The binder covered a largely helical surface of a stress-response A/B barrel domain-containing protein, where valines and a leucine lay beside a lysine. The binder was a nanobody, numbered sequentially here, with binding loops CDR1, CDR2 and CDR3. All structures and effects on binding were computed, not measured.

Target: MILHCVWIRFKATLRPEERAAIYAALAALRDVIPGMVSVSCGPNVSPEGLQGGFLDGFVVTFENADARDRYLVHPDHVAVGKRIVTAAEGGVSGLLVFDLAT

Starting design: QVQLQESGGGLVQAGGSLKLSCTASGLTGGFPYSGWFRQIARKKREFVASINAYEDKTNYLDSVKGRFIISRDDAKNTLYLQMNSLKPEDTAVYYCAATVNLRPGRREEGYKYWGQGTQVTVSS

Predicted starting complex, target first:
């Protein structure tokens, strides 16, 4: 399996309803993109003070690397990805991506 | 399976123009990074232009800046290279390239998918 972990520094001006809409759009991808085992989105609730400014994020679990690769180029994901990059502080610089193989 | 196909190459006089197209099949929506490379004889493929679909940013080889324009039509899943004020030194096989890498750089190793190439010949 692949855990696709994306940590996000959203812009301070991003409205809570737009953040919720982005997370809803990510969750909905599971209904249309094969090989997505699960999607979890939400705030970073760690109490340890080690967030590095990444206060939000999501994790997508894929069956395998081929499923992750098909997701990355799927048009519905690309549309959501554009929304995320636009909403992120510094664009792509506001993202931290870690793909864990299990 | 993703496949890239270039078209629009040919013979043109110096000072003329050509517009290259690249269509992607087996894929809808497009890649975050797409670009054009060119190859003269047996040399390494040289970066020409790229476009970042997520941030709508373009990047150009210095020698083509102001003469070449990269663009995309997402509805047609097509990448373009408008080549103006062509010079004989622009003669090459032009390749379309794409990747999911958001920081591919200017080297061919940063791109995973490639077309078969289209010949552009600029006569003096």
């Amino acid at each position: 399996m692949i855990l696709h972990c994306v940590w996000i520094r959203f812009k301070a001006t991003l409205r809570p309803e737009e953040r919720a809409a982005i997370y809803a759009a990510l969750a909905a991808l599971r209904d249309v993109i094969p090989g997505m085992v699960s999607v979890s989105c939400g705030p970073n609730v760690s109490p340890e003070g080690l967030q590095g400014g990444f206060l939000d994020g999501f994790v997508v679990t894929f069956e395998n690397a081929d499923a992750r690769d098909r997701y990355l180029v799927h048009p519905d994901h690309v549309a959501v990805g554009k929304r995320i990059v636009t909403a992120a502080e510094g664009g792509v610089s506001g993202l931290l991506v870690f793909d864990l193989a299990t | 399976q993703v496949q890239l196909q270039e078209s629009g190459g040919g013979l043109v006089q110096a000072g003329g123009s050509l517009k290259l197209s690249c269509t992607a099949s087996g894929l809808t929506g497009g890649f975050p990074y797409s670009g054009w490379f060119r190859q003269i004889a047996r040399k390494k493929r040289e970066f020409v232009a790229s476009i970042n679909a997520y941030e709508d940013k373009t990047n150009y080889l210095d020698s083509v800046k102001g003469r070449f324009i990269i663009s995309r039509d997402d509805a047609k899943n097509t990448l373009y290279l408008q080549m103006n004020s062509l010079k004989p030194e622009d003669t090459a096989v032009y390749y379309c390239a794409a990747t999911v890498n958001l920081r591919p750089g200017r080297r061919e190793e940063g791109y995973k998918y490639w077309g078969q190439g289209t010949q552009v010949t600029v006569s003096s």

Every mutation was made in the binder, on the best design so far.

The first variant changed L to I at position 27 in CDR1 and Y to P at position 54 in CDR2. L27 had rested on target V73, and Y54 on target V78, G81, K82 and V85. The variant showed poorer predicted binding. No reliable pose emerged, perhaps because proline could not cover the helix as tyrosine had.

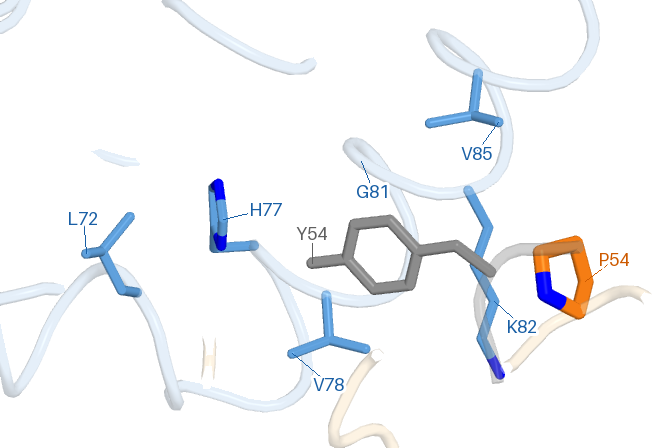
Y to P at position 54 near target V78, G81, K82 and V85, with the old side chain gray, the new one orange and target residues blue. Dashes in these pictures mark polar contacts in a single prediction; the text counts only contacts that most of the models share.

Next came F to Y at position 31 in CDR1 and N to F at position 52 in CDR2. F31 had touched target V73, while N52 had no steady contact. This variant was expected to bind more strongly than the starting design, and both mutations were kept. Y31 still met target V73, and F52 reached target V92. Covering that valine with a nonpolar ring plausibly helped, although neither mutation was tested alone.

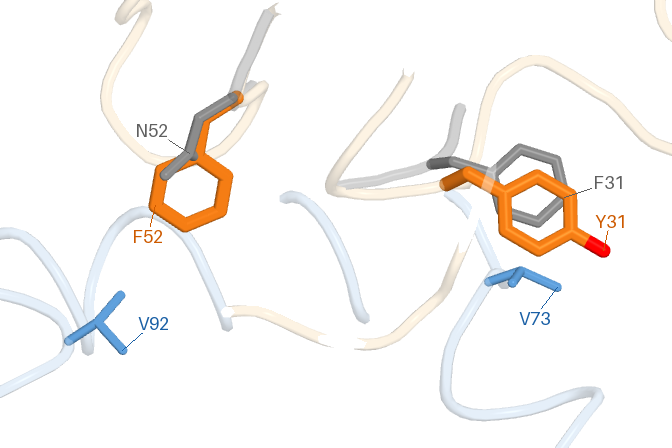
F to Y at position 31 and N to F at position 52, with target V73 and V92.

Y to F at position 54 was paired with R to Y at position 103 in CDR3. Y54 had lain along the target helix, while R103 had touched target V92 and hydrogen-bonded to target S93. Predicted binding was far worse than that of the best design so far. The pose was uncertain, and losing either the tyrosine hydroxyl or the arginine's hydrogen bond could have mattered.

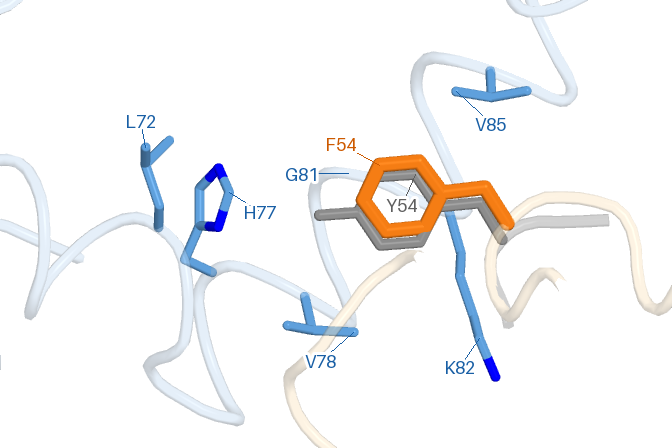
Y to F at position 54, with target V78, G81, K82 and V85.

In CDR1, T to L at position 28 accompanied G to T at position 30. T28 had only grazed target V73 and P75, and G30 target V73 and V78. The variant showed better predicted binding and became the best design so far. T30 hydrogen-bonded to the backbone of target V73 and packed against target V73, P75 and V78, while L28 made no steady contact. Binder L27 shifted from target V73 to P75, and binder E55 and V100 lost target V85 and L72, respectively. Threonine, offering both a hydroxyl and a methyl group, probably suited this partly polar spot.

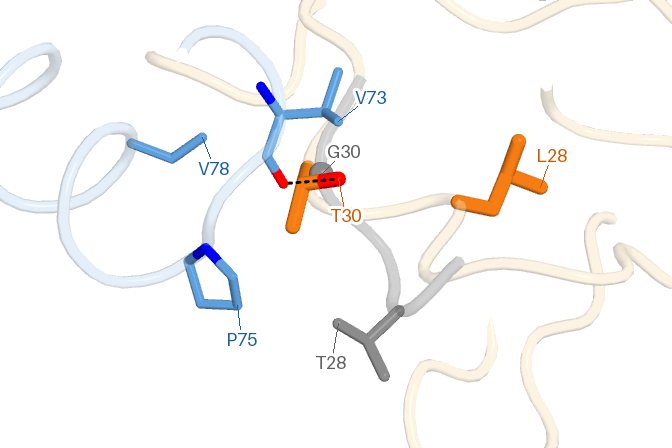
G to T at position 30 and T to L at position 28, with target V73, P75 and V78.

The following variant carried F to L at position 52 and Y to L at position 54. The old rings had covered target V92 and the helix from target V78 to V85, respectively. It was expected to bind far more weakly than the best design so far. No dependable pose was found, suggesting that nonpolar character alone was insufficient at one or both positions.

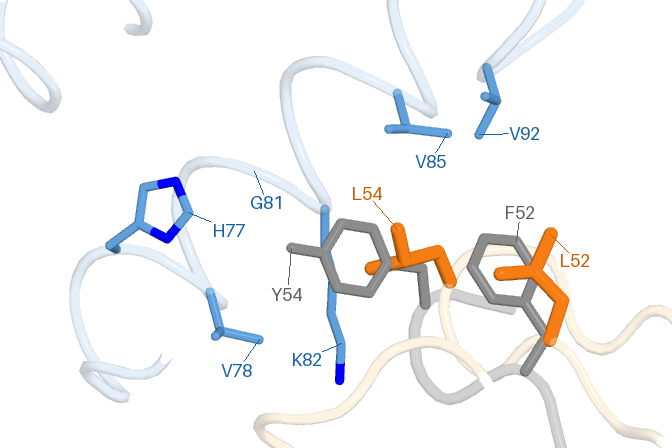
F to L at position 52 and Y to L at position 54, with target V78, K82, V85 and V92.

Y to F at position 31 came with L to I at position 102 in CDR3. Y31 had contacted target V73, and L102 target V92. Computed binding was far worse than that of the best design so far. The model could not place the binder confidently. Both changes were chemically modest, but the lost hydroxyl or isoleucine's branch near the backbone may have upset the fit.

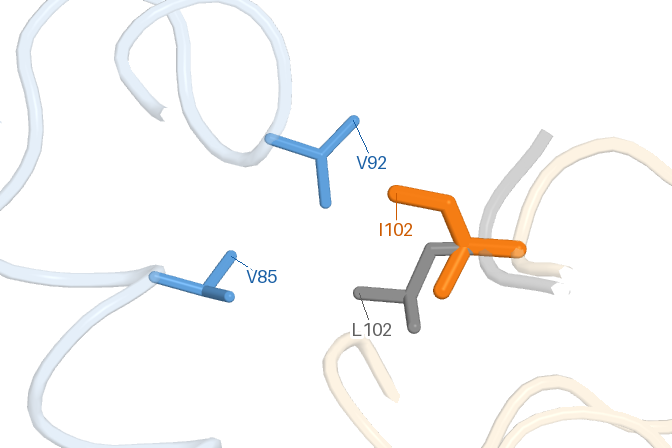
L to I at position 102, with target V85 and V92.

Another variant made L to Q at position 27 and Y to R at position 31. L27 had leaned on target P75, and Y31 on target V73. It showed much poorer predicted binding. Q27 only brushed target V73, R31 packed against it, and binder E55 regained target V85. Polar and charged side chains were probably poor partners for this nonpolar patch.

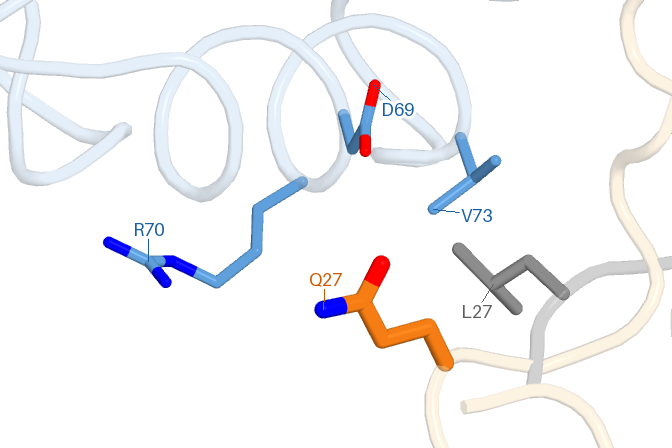
L to Q at position 27 near target D69, R70 and V73, with the old binder laid onto the new pose.

G to P at position 29 in CDR1 was joined by G to R at position 110 in CDR3. Neither glycine had made steady target contact. The variant was expected to bind more weakly than the best design so far. P29 touched target V73, and R110 found no partner. Binder T30 traded its earlier hydrogen bond and packing with target V73 for a backbone-to-backbone bond, and binder L27 left target P75. Binder E55 gained target V85 and a hydrogen bond to the target V92 backbone. Proline may have forced CDR1 into a less favorable shape.

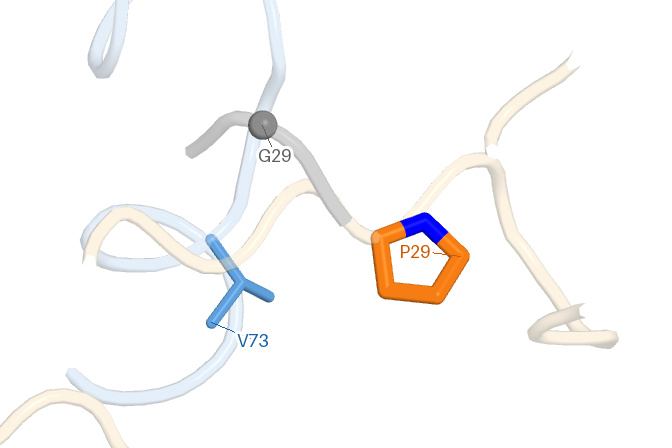
G to P at position 29 near target V73, with the old binder laid onto the new pose.

Then came P to A at position 32 in CDR1 and A to T at position 53 in CDR2. P32 had lacked steady contact, and A53 had just reached target K82. Predicted binding was better than that of the best design so far, so both were carried forward. A32 stayed off the target, and T53 lightly touched target V78 and K82. Binder E55 regained target V85, while binder L27 loosened from target P75. These small shifts did not clearly explain the gain.

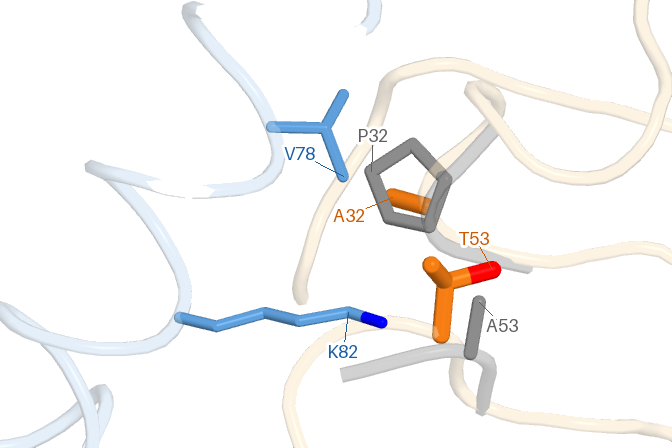
A to T at position 53 and P to A at position 32, with target V78 and K82.

Y to F at position 31 returned, now with E to Y at position 55 in CDR2. Y31 had met target V73, and E55 target V85. The variant showed much poorer predicted binding. Both contacts survived, Y55 added a hydrogen bond to the target V92 backbone, and binder V100 regained target L72. The contacts did not account for the decline.

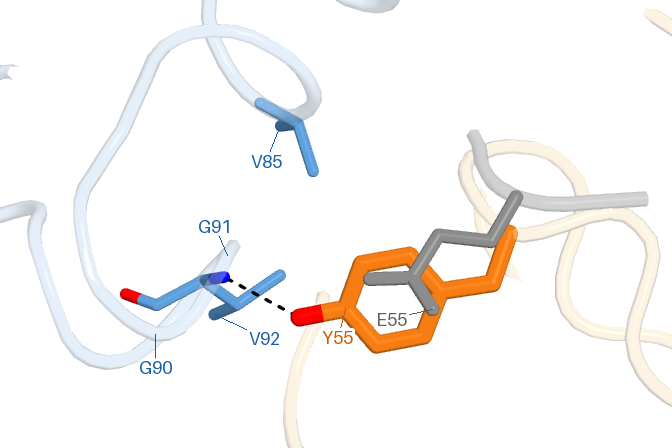
E to Y at position 55, with target V85, G91 and V92.

Y to Q at position 54 was combined with L to V at position 102. Y54 had spanned target V78 to V85, and L102 had touched target V92. This variant was expected to bind far more weakly than the best design so far. Its pose was unreliable, possibly because both smaller side chains left nonpolar surface uncovered.

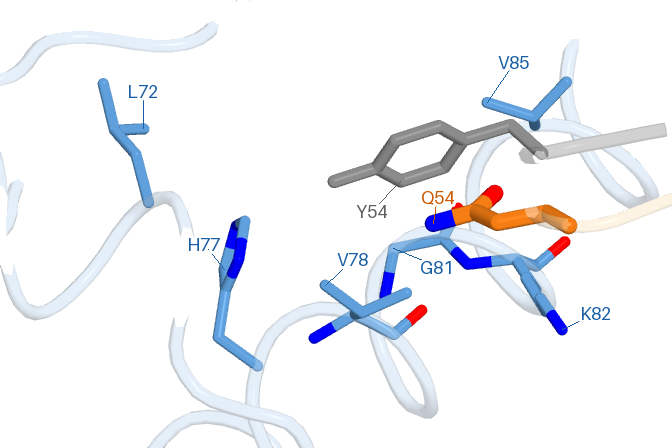
Y to Q at position 54 near target V78, K82 and V85, with the variant laid onto the earlier design's pose.

The next pair was T to W at position 30 and E to I at position 55. T30 had hydrogen-bonded to target V73 and nestled against target P75 and V78, while E55 had touched target V85. Modelled binding was far worse than that of the best design so far. No trustworthy pose resulted. Tryptophan may have been too bulky for threonine's niche, though isoleucine could also have contributed.

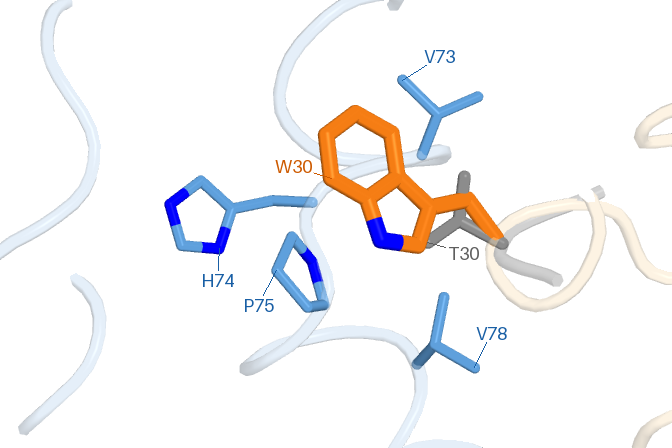
T to W at position 30, with target V73, P75 and V78.

T to G at position 53 went with R to L at position 103. T53 had skimmed target V78 and K82, and R103 had engaged target V92 and S93. The variant showed much poorer predicted binding. G53 grazed only target K82, and L103 kept target V92 but could not hydrogen-bond to target S93, a plausible cost. Binder E55 lost target V85, while binder V100 gained target L72.

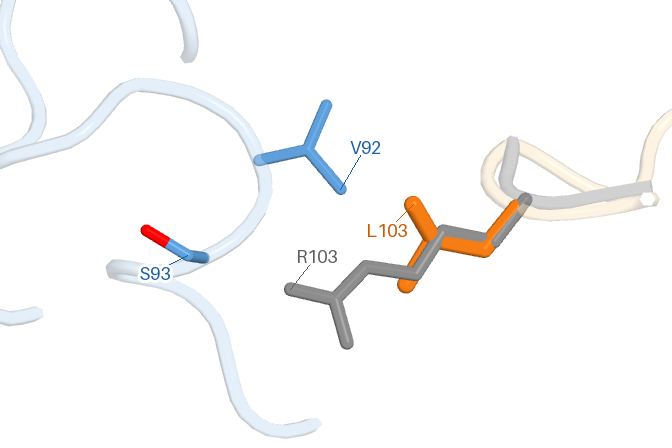
R to L at position 103, with target V92 and S93.

A further variant introduced Y to S at position 31 and Y to W at position 54. The tyrosines had covered target V73 and the stretch from target V78 to V85, respectively. It was expected to bind far more weakly than the best design so far. W54 retained its predecessor's partners, but S31 had no steady contact. Serine was probably too short, although tryptophan may also have fitted less well.

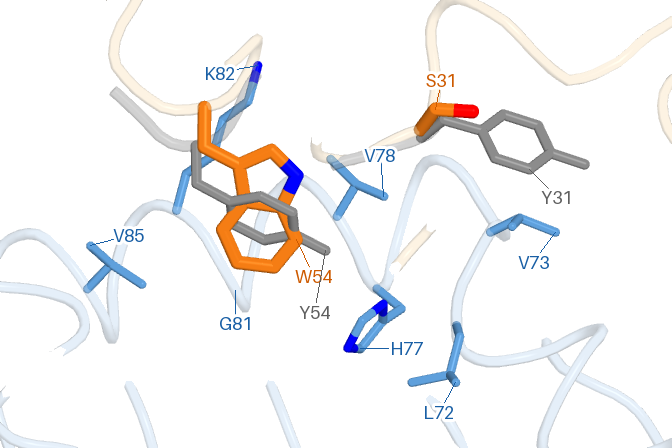
Y to W at position 54 and Y to S at position 31, with target V73, V78, K82 and V85.

T to A at position 30 was tried with R to V at position 103. T30 had hydrogen-bonded to target V73, and R103 to target S93, each also packing against the target. Predicted binding was worse than that of the best design so far. A30 kept only its packing on target V73, and V103 scarcely reached target V92, though binder L27 regained target P75. Losing the hydrogen bonds and nearby packing was the likely cause.

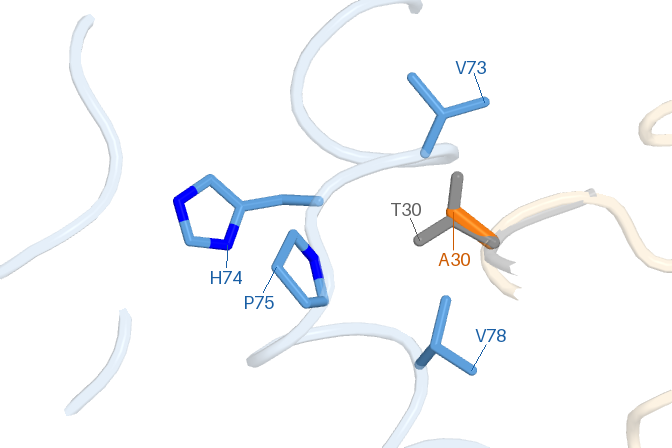
T to A at position 30, with target V73, P75 and V78.

L to V at position 27 accompanied Y to V at position 31. L27 had grazed target P75, and Y31 had rested on target V73. The variant showed much poorer predicted binding. Neither valine made steady contact, presumably for lack of reach.

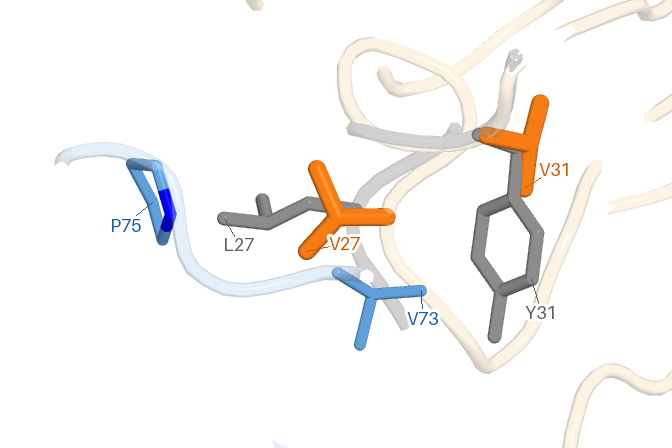
Y to V at position 31 and L to V at position 27, with target V73 and P75.

T to D at position 30 was paired with E to Y at position 55. T30 had sat against target V73, P75 and V78, and E55 against target V85. The variant was expected to bind far more weakly than the best design so far. It had no convincing pose. Burying aspartate's charge may have been costly, but Y55 had also appeared in an earlier unfavorable variant.

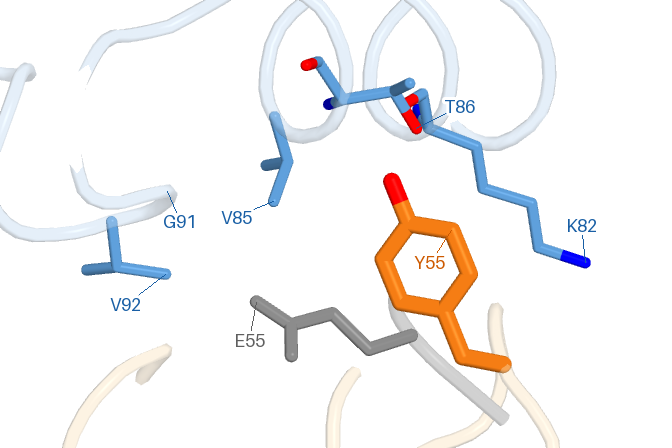
E to Y at position 55 near target K82, V85 and V92, with the variant laid onto the earlier design's pose.

The best design overall carried L28, T30, Y31, A32, F52 and T53. It had a confidently modelled interface and far better predicted binding than the start.

Final design: QVQLQESGGGLVQAGGSLKLSCTASGLLGTYAYSGWFRQIARKKREFVASIFTYEDKTNYLDSVKGRFIISRDDAKNTLYLQMNSLKPEDTAVYYCAATVNLRPGRREEGYKYWGQGTQVTVSS

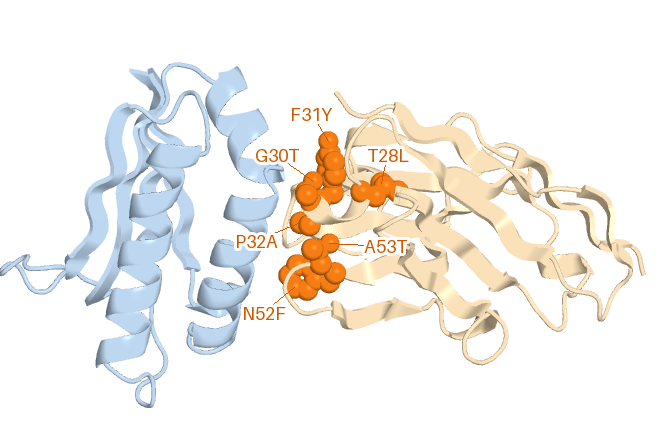
The final complex, with the target pale blue, the binder pale orange and side chains that differ from the start as orange spheres.

The predictions favored nonpolar cover for the target's valines, secured by hydrogen bonds. In CDR1, that meant a small hydroxyl-bearing T30 at the target V73 backbone and an aromatic Y31 against the same valine. In CDR2, Y54 lay across target V78, G81, K82 and V85, with E55 beside target V85. Binder F52, L102 and R103 gathered around target V92, the arginine also hydrogen-bonding to target S93.

Because mutations came in pairs, individual preferences remained inferences. The predictions argued against bulk, charge or a lost hydroxyl at position 30, short or charged residues at 31, branching near the backbone at 102, and any tested replacement of Y54, E55 or R103.